# Fitting a helical minibinder to a cupin domain

The site studied here poses a problem of mixed chemistry. Hydrophobic side chains on exposed strands lie beside backbone groups, amides and charges that are ordinarily satisfied by water. A binder has to cover the greasy parts while replacing the hydrogen bonds it displaces from the polar ones.

The target was a bacterial ChrR-like cupin domain-containing protein, and the binder was an 83-residue minibinder. Structures and outcomes alike were computed rather than measured, with the effect of each sequence change inferred from a predicted interface.

Target sequence: MLIRADFSEIAIVKPEDYHWVRSPHGEVERVMFDRIGKEQARATSLVKFSQNSNFPKHQHPLGEEILVLSGVFTENGIDHFPSGWYLRNPHNSNHQVSSKEGSLIFVKLMQMSIYESKEVRINTNDSTNWIVTGNKKICPLYESDFEYTYLEKLNPDQLFINRSDQGIEIFIVSGQLQKEDQIYPTGSWIRFPPKQHAVLTVNKTDTTLYVKTQHLLHAQKNWND

Starting binder: MPDKPLLDWTLEEYKELLREEFGITDEQLEAIQKKFGITEENPVELVSNFVNADPETKKFYKKLGIDVEKVKKFFRKRLKKEQ

Every target residue discussed below is numbered above 130, beyond the length of the binder. In the starting model, the target's strand residues Leu159, Ile161 and Val199 formed a hydrophobic patch, covered by the binder's Leu7, Val51 and Leu79. Binder residues Asn52 and Arg76 hydrogen-bonded to the target backbone at Leu159 and Asp157, respectively. Asn49, Asp54 and Thr57 bonded to Asn135 in a target loop, while the terminal Gln83 lay against Lys179, Glu180 and Val199.

Each trial applied one or more swaps to the incumbent, meaning the best design up to that point.

## The hydrophobic patch

Trial 1 combined A53S and L79M, and the predicted interface was plausibly less stable than that of the starting design. Position 53, in a loop, only grazed Asn135 as either alanine or serine. In helix 5, Met79 covered Leu159 and Val199 as leucine had, while Gln83 lost a hydrogen bond to the backbone of Gln178. Flexible methionine may cost more to hold in place than leucine, but these similar contacts did not reveal which swap mattered.

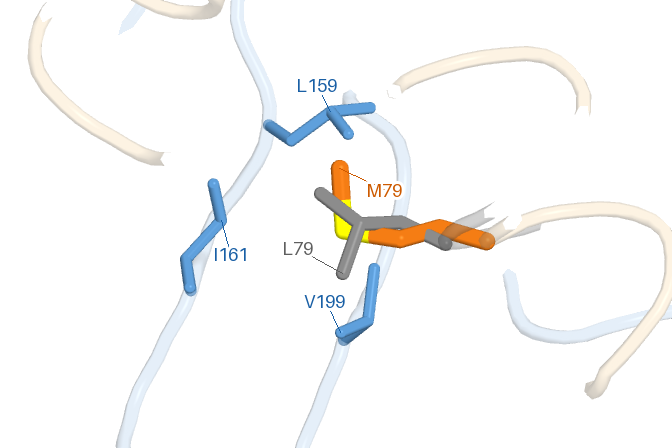
L79M is shown beside Leu159, Ile161 and Val199, with the old side chain gray, the new one orange and target residues blue. Throughout, dashed lines are the polar contacts of just the one model drawn; a bond that most other predictions lack is treated as absent in the text.

Trial 2 introduced S48L, V51Y and L79Y, and the computed outcome was strongly negative for binding. In helix 3, Leu48 pressed against Leu159 and Ile161, where serine had only brushed Ile161. Tyr51 kept valine's contact with Leu159 but lost Ile161, and Tyr79 retained leucine's partners. Arg76 lost both its bond to the Asp157 backbone and its contact with Leu159. Together, the larger side chains may have crowded the patch and displaced their neighbors.

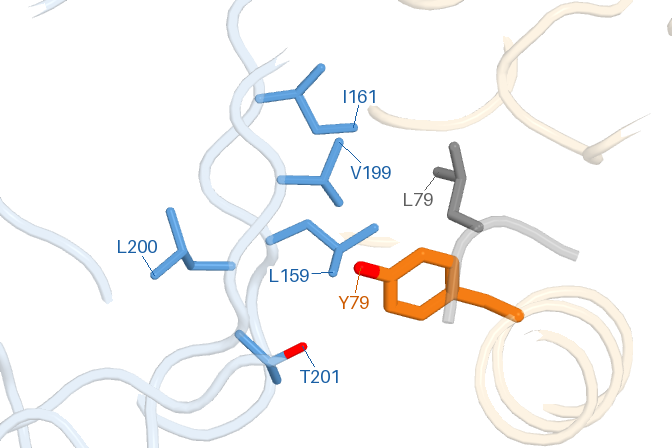
L79Y is shown with the target's Leu159, Ile161, Val199, Leu200 and Thr201.

Trial 3 made the single swap V51A, and the predicted interaction was reinforced. Valine had rested on Leu159 and Ile161, whereas alanine only skimmed Ile161, so the gain did not come from added contact. Alanine favors a helix more than β-branched valine does, and its small size may also have let helix 3 sit more comfortably. This variant became the incumbent.

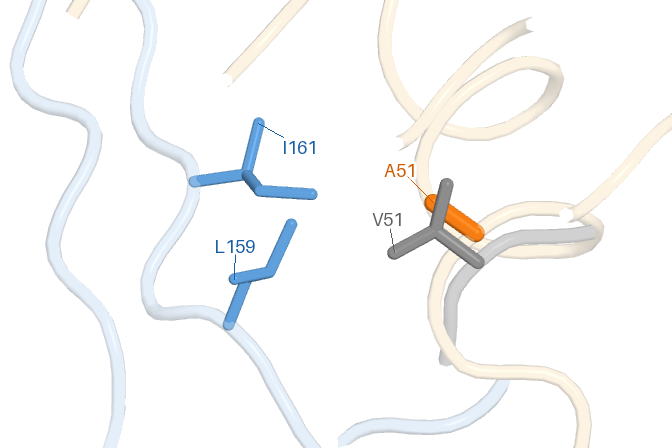
V51A is shown next to the target's Leu159 and Ile161.

## The strand around Asp157 and its surroundings

Trial 4 paired R76W with Q83E, and the binder was expected to bind about as well as the incumbent. Trp76 gave up arginine's hydrogen bond to the Asp157 backbone but lay across Asp157, Gln158 and Leu159, and the binder's Lys72 took over bonding to that backbone. Glu83 lost glutamine's backbone bonds and packing and placed a negative charge near Glu180. Gains and losses may have cancelled, and neither swap was kept.

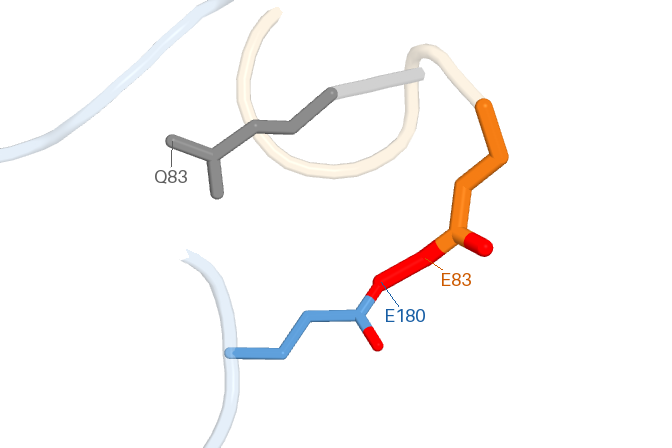
Q83E is shown near the target's Glu180, with the old binder laid onto the new pose.

Trial 5 brought together D8P, P43R and R76S, which the modeled complex suggested would greatly loosen binding. The variant could not be placed reliably, so only the old contacts offered clues. Asp8 had hydrogen-bonded to His197, which a proline side chain cannot do. Pro43 had been near Arg163, where another arginine might be repelled, and serine was probably too short to replace Arg76 at Asp157 and Leu159. Any of these could have contributed.

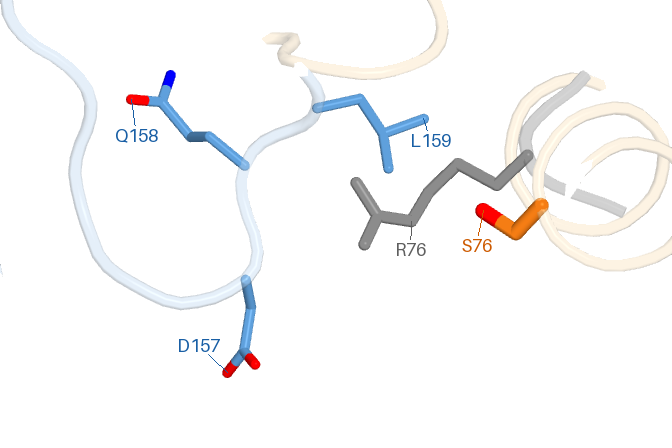
R76S is shown with the target's Asp157, Gln158 and Leu159.

In trial 6, predicted affinity fell sharply as a result of I38A and N52Y. Again, no dependable binding arrangement emerged. Ile38, in a loop, had made no consistent target contact, though trimming it could have disturbed the binder's own packing. Asn52 had fitted against Gln158 while bonding to the Leu159 backbone, a role that a bulky tyrosine would probably struggle to fill.

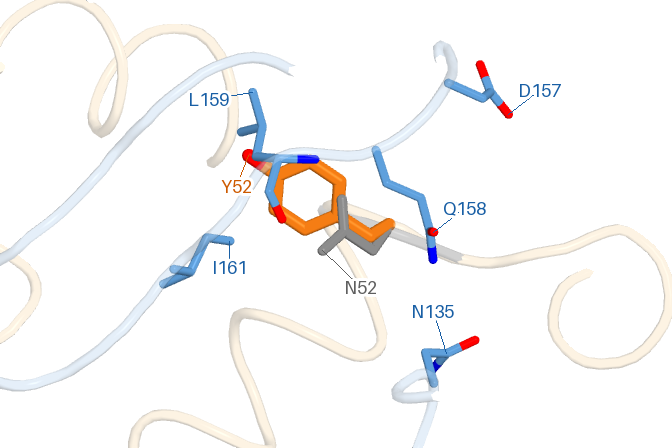
N52Y is shown on the earlier design's pose, among the target's Asn135, Asp157, Gln158, Leu159 and Ile161.

Trial 7 tested N52H alone, and the modeled interface was plausibly far less stable. Histidine preserved the bond to the Leu159 backbone and the contact with Gln158, and added packing on Asn135 and Leu159. However, the binder's Leu79 came away from Leu159. Keeping the hydrogen bond was evidently not enough, which suggested that this position in helix 3 required asparagine's compact shape as well.

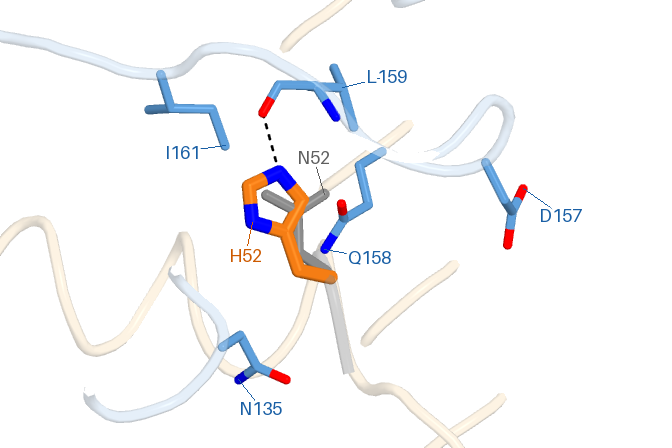
N52H is shown among the target's Asn135, Asp157, Gln158, Leu159 and Ile161.

Trial 8 combined V68F and R76K, with a computed outcome that was essentially flat for binding. Position 68 in helix 5 had no persistent target contact before or after. Lys76 reproduced arginine's backbone bond to Asp157 and its packing on Leu159, and added a salt bridge to Asp157. Another long, positive side chain thus seemed an adequate substitute, but the incumbent remained in place.

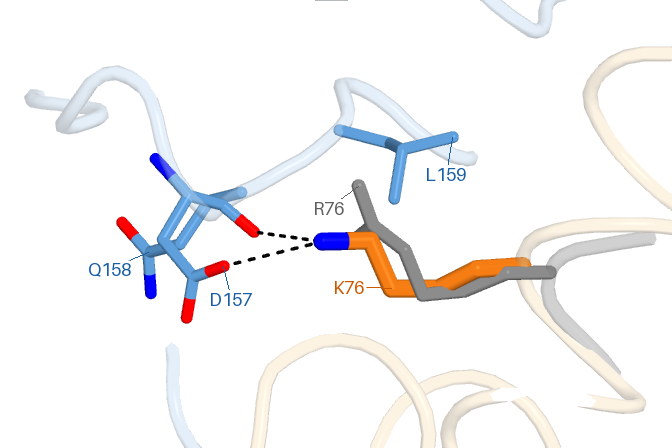
R76K is shown beside the target's Asp157, Gln158 and Leu159.

## The Asn135 loop

Trial 9 introduced P43V and N49Q, both in helix 3, and the interaction was predicted to be strengthened. Position 43 remained in marginal contact with Arg163. In the incumbent, Asn49 had only grazed Asn135, whereas the longer glutamine settled against it. Asn52 also gained packing on Leu159, although Asp54 and Thr57 lost their bonds to Asn135 and Gln83 lost its bond to Gln178. Glutamine's reach was a plausible explanation, though it was not tested separately. Both swaps were carried forward.

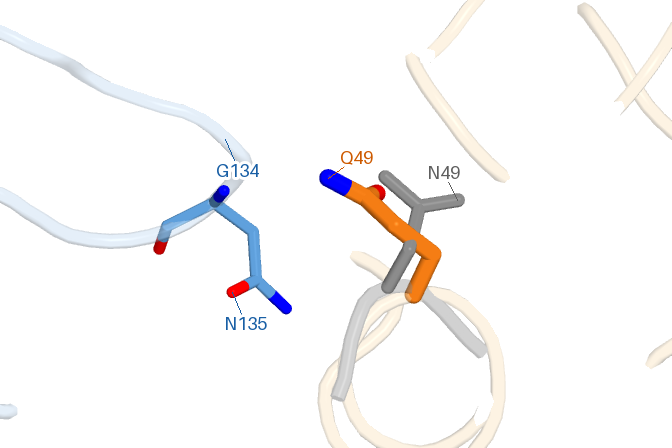
N49Q is shown against the target's Gly134 and Asn135.

Trial 10 made the lone swap T57Q in helix 4, and the binder was expected to bind the target less well. Thr57 no longer held a regular target contact, and glutamine reached just far enough to brush Asn135. Elsewhere, Val44 gained packing on Ile161. These small changes did not explain the decline, and the incumbent kept its threonine.

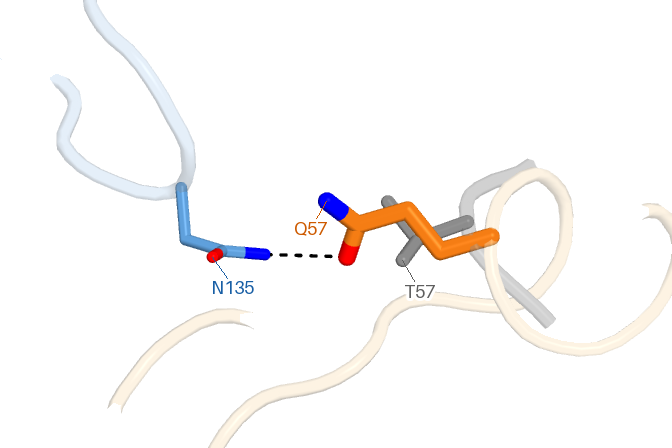
T57Q is shown near the target's Asn135.

Trial 11 paired E45F with Q49M, and the model suggested much looser binding than for the incumbent. Glu45, in helix 3, had hydrogen-bonded to the Asn135 backbone, while phenylalanine instead leaned on Thr133 and Lys136. Met49 lay against Gly134 and Asn135 but lacked glutamine's amide. Covering this loop with nonpolar groups may have cut its polar atoms off from water without giving them new partners.

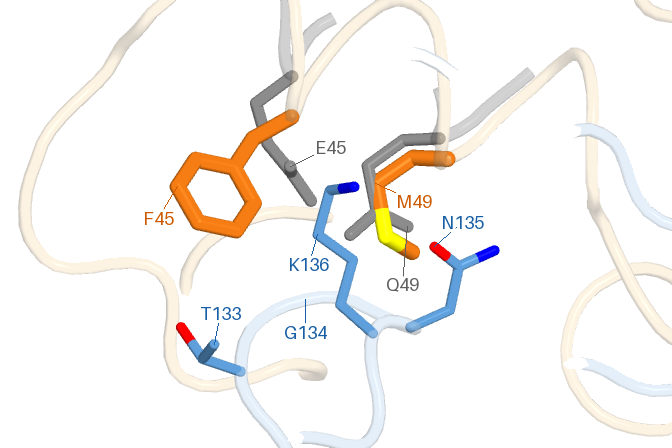
E45F and Q49M are shown along the target's Thr133, Gly134, Asn135 and Lys136.

## Contacts along the target strands

In trial 12, L7Y and R76K resulted in a steep drop in predicted affinity, and the model found no convincing placement for the binder. Leu7, in a loop near the binder's N terminus, had packed on Ile161 and His197 while its backbone bonded to Arg163. Because Lys76 had been tolerated in trial 8, albeit in a different background, suspicion fell mainly on tyrosine. Its rigid ring may not have fitted the space that leucine occupied.

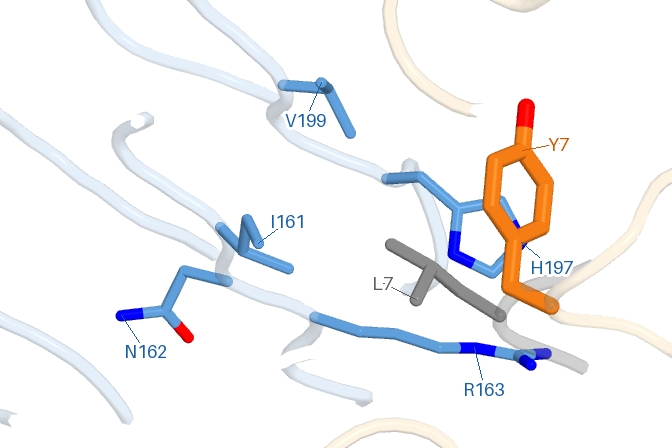
L7Y is shown with the target's Ile161, Asn162, Arg163, His197 and Val199.

Trial 13 combined N52Q and K80Y, leaving a predicted interface that was plausibly much less stable. Gln52 still touched Gln158 but lost asparagine's packing and backbone bond at Leu159. In helix 5, Tyr80 rested on Leu159 and Thr201, which lysine had hardly reached. Leu7 and Leu79 both lost Ile161, suggesting a wider shift. Tyrosine may have contributed, but the result fitted the idea that position 52 had little room for anything larger than asparagine.

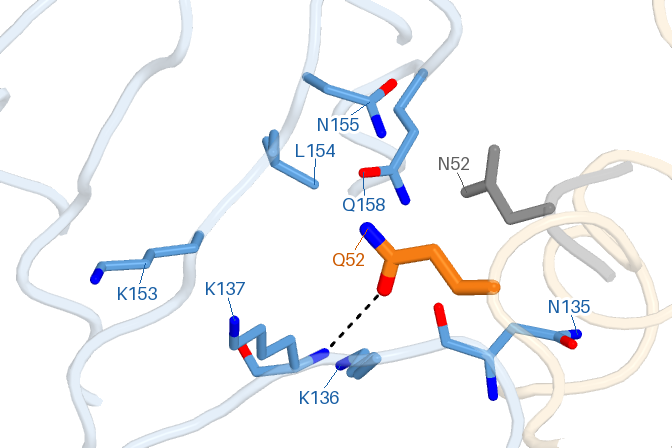
N52Q is shown with target residues including Asn135, Lys136, Asn155 and Gln158, with the old binder laid onto the new pose.

Trial 14 introduced R76I and Q83M, and the computed outcome for binding was heavily negative. Ile76 kept contact with Leu159 but could not bond to the Asp157 backbone. Met83 still packed on Lys179 and Val199 but lost glutamine's bonds to the backbones of Glu180 and Val199. Asn52 and Leu79 also lost packing on Leu159. Trial 4 had tolerated losing polar contacts at both swapped positions, but there tryptophan's broad contact and the bond from Lys72 may have compensated.

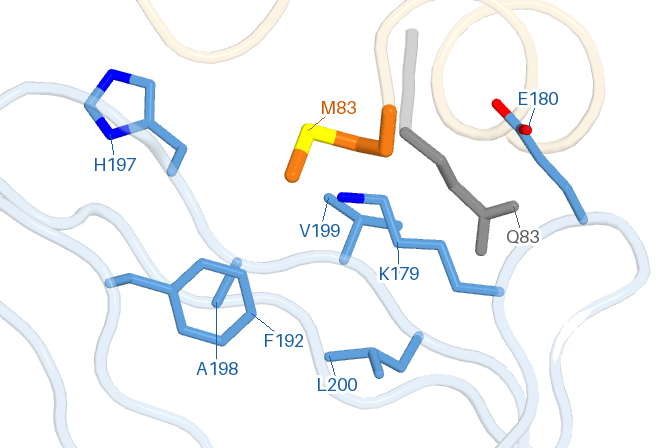
Q83M is shown among target residues including Lys179, Glu180, His197 and Val199.

## Helix 3 and its neighbors

Trial 15 combined V43P, S48T and T57Q, and the modeled interaction was reinforced. Restoring Pro43 left the faint contact with Arg163 unchanged. Thr48 kept serine's backbone bond to Asn135 but lost the side-chain bond. Gln57 now packed on Gly134 and Asn135 and hydrogen-bonded to both the side chain and backbone of Asn135. Gln49 also gained bonds to Asn135, and Asn52 packed against it.

Since T57Q alone had been unfavorable, its effect appeared to depend on its companions, which perhaps positioned the amides to cooperate around the loop. This variant became the incumbent.

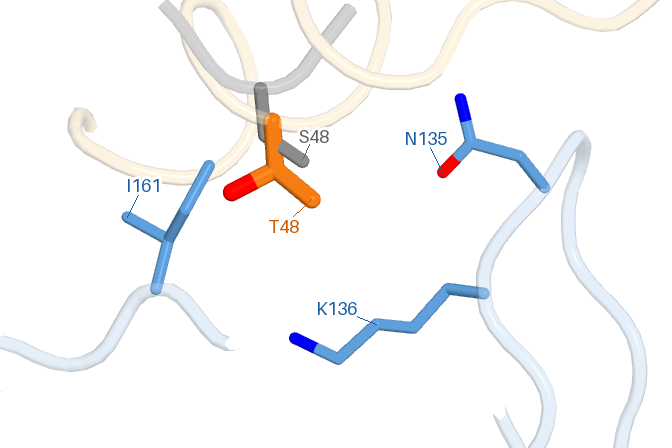
S48T is shown with the target's Asn135, Lys136 and Ile161.

Trial 16 applied Q49K, A51D and R76S, and the binder was predicted to bind far worse, with no trustworthy model of the complex. Gln49 had bonded to Asn135 and the Thr133 backbone, and lysine could not mimic an amide that both donates and accepts hydrogen bonds. Aspartate introduced a charge where Ala51 had bordered the hydrophobic Ile161. Serine probably forfeited Arg76's backbone bond and salt bridge at Asp157, along with its packing on Leu159. The individual costs could not be separated.

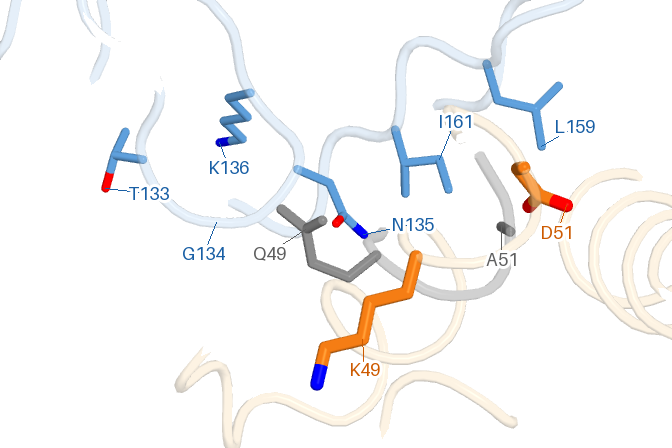
Q49K and A51D are shown with the target's Thr133 to Lys136 segment, Leu159 and Ile161.

## What the target wants from a binder

The best design overall came from trial 15. It differed from the start by S48T, N49Q, V51A and T57Q, and was predicted to bind far better, with a confidently modeled interface.

Final binder: MPDKPLLDWTLEEYKELLREEFGITDEQLEAIQKKFGITEENPVELVTQFANADPEQKKFYKKLGIDVEKVKKFFRKRLKKEQ

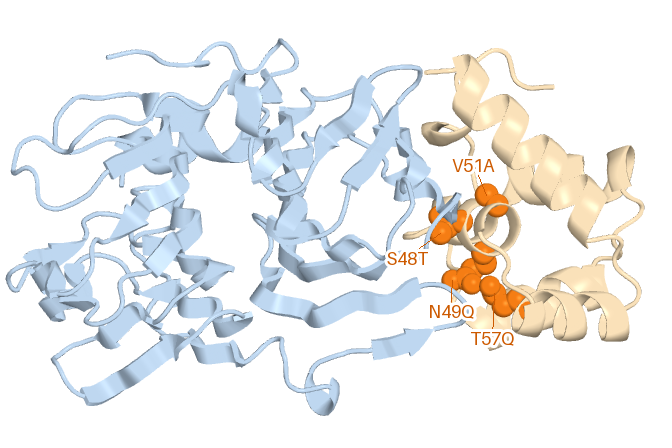
The final complex is shown with the target pale blue, the binder pale orange and the side chains that differ from the start as orange spheres.

Around the target's Asn135 loop, the predictions favored polar partners: Gln49 and Gln57 in combination with Thr48 and Pro43. Nearby, Glu45 formed a salt bridge with Lys136, and Phe36 covered Thr133 and Gly134. Asn52 linked this loop to the strand at Gln158 and Leu159, and every larger replacement tried there came with a large predicted loss.

On the hydrophobic patch, the models favored modest aliphatic side chains, with leucines at 7 and 79 and alanine at 51. Position 76 appeared to need enough reach to engage Asp157 and Leu159, which arginine, lysine and tryptophan all offered. Gln83 supplied packing and hydrogen bonds at the far end, though its own contribution was never isolated.

The predictions argued against enlarging Asn52, crowding the patch with tyrosines, making positions 45 and 49 nonpolar together, and shortening position 76 to serine or isoleucine. Apart from the result at position 52, these warnings rested on combined swaps, so they are less certain for any single residue.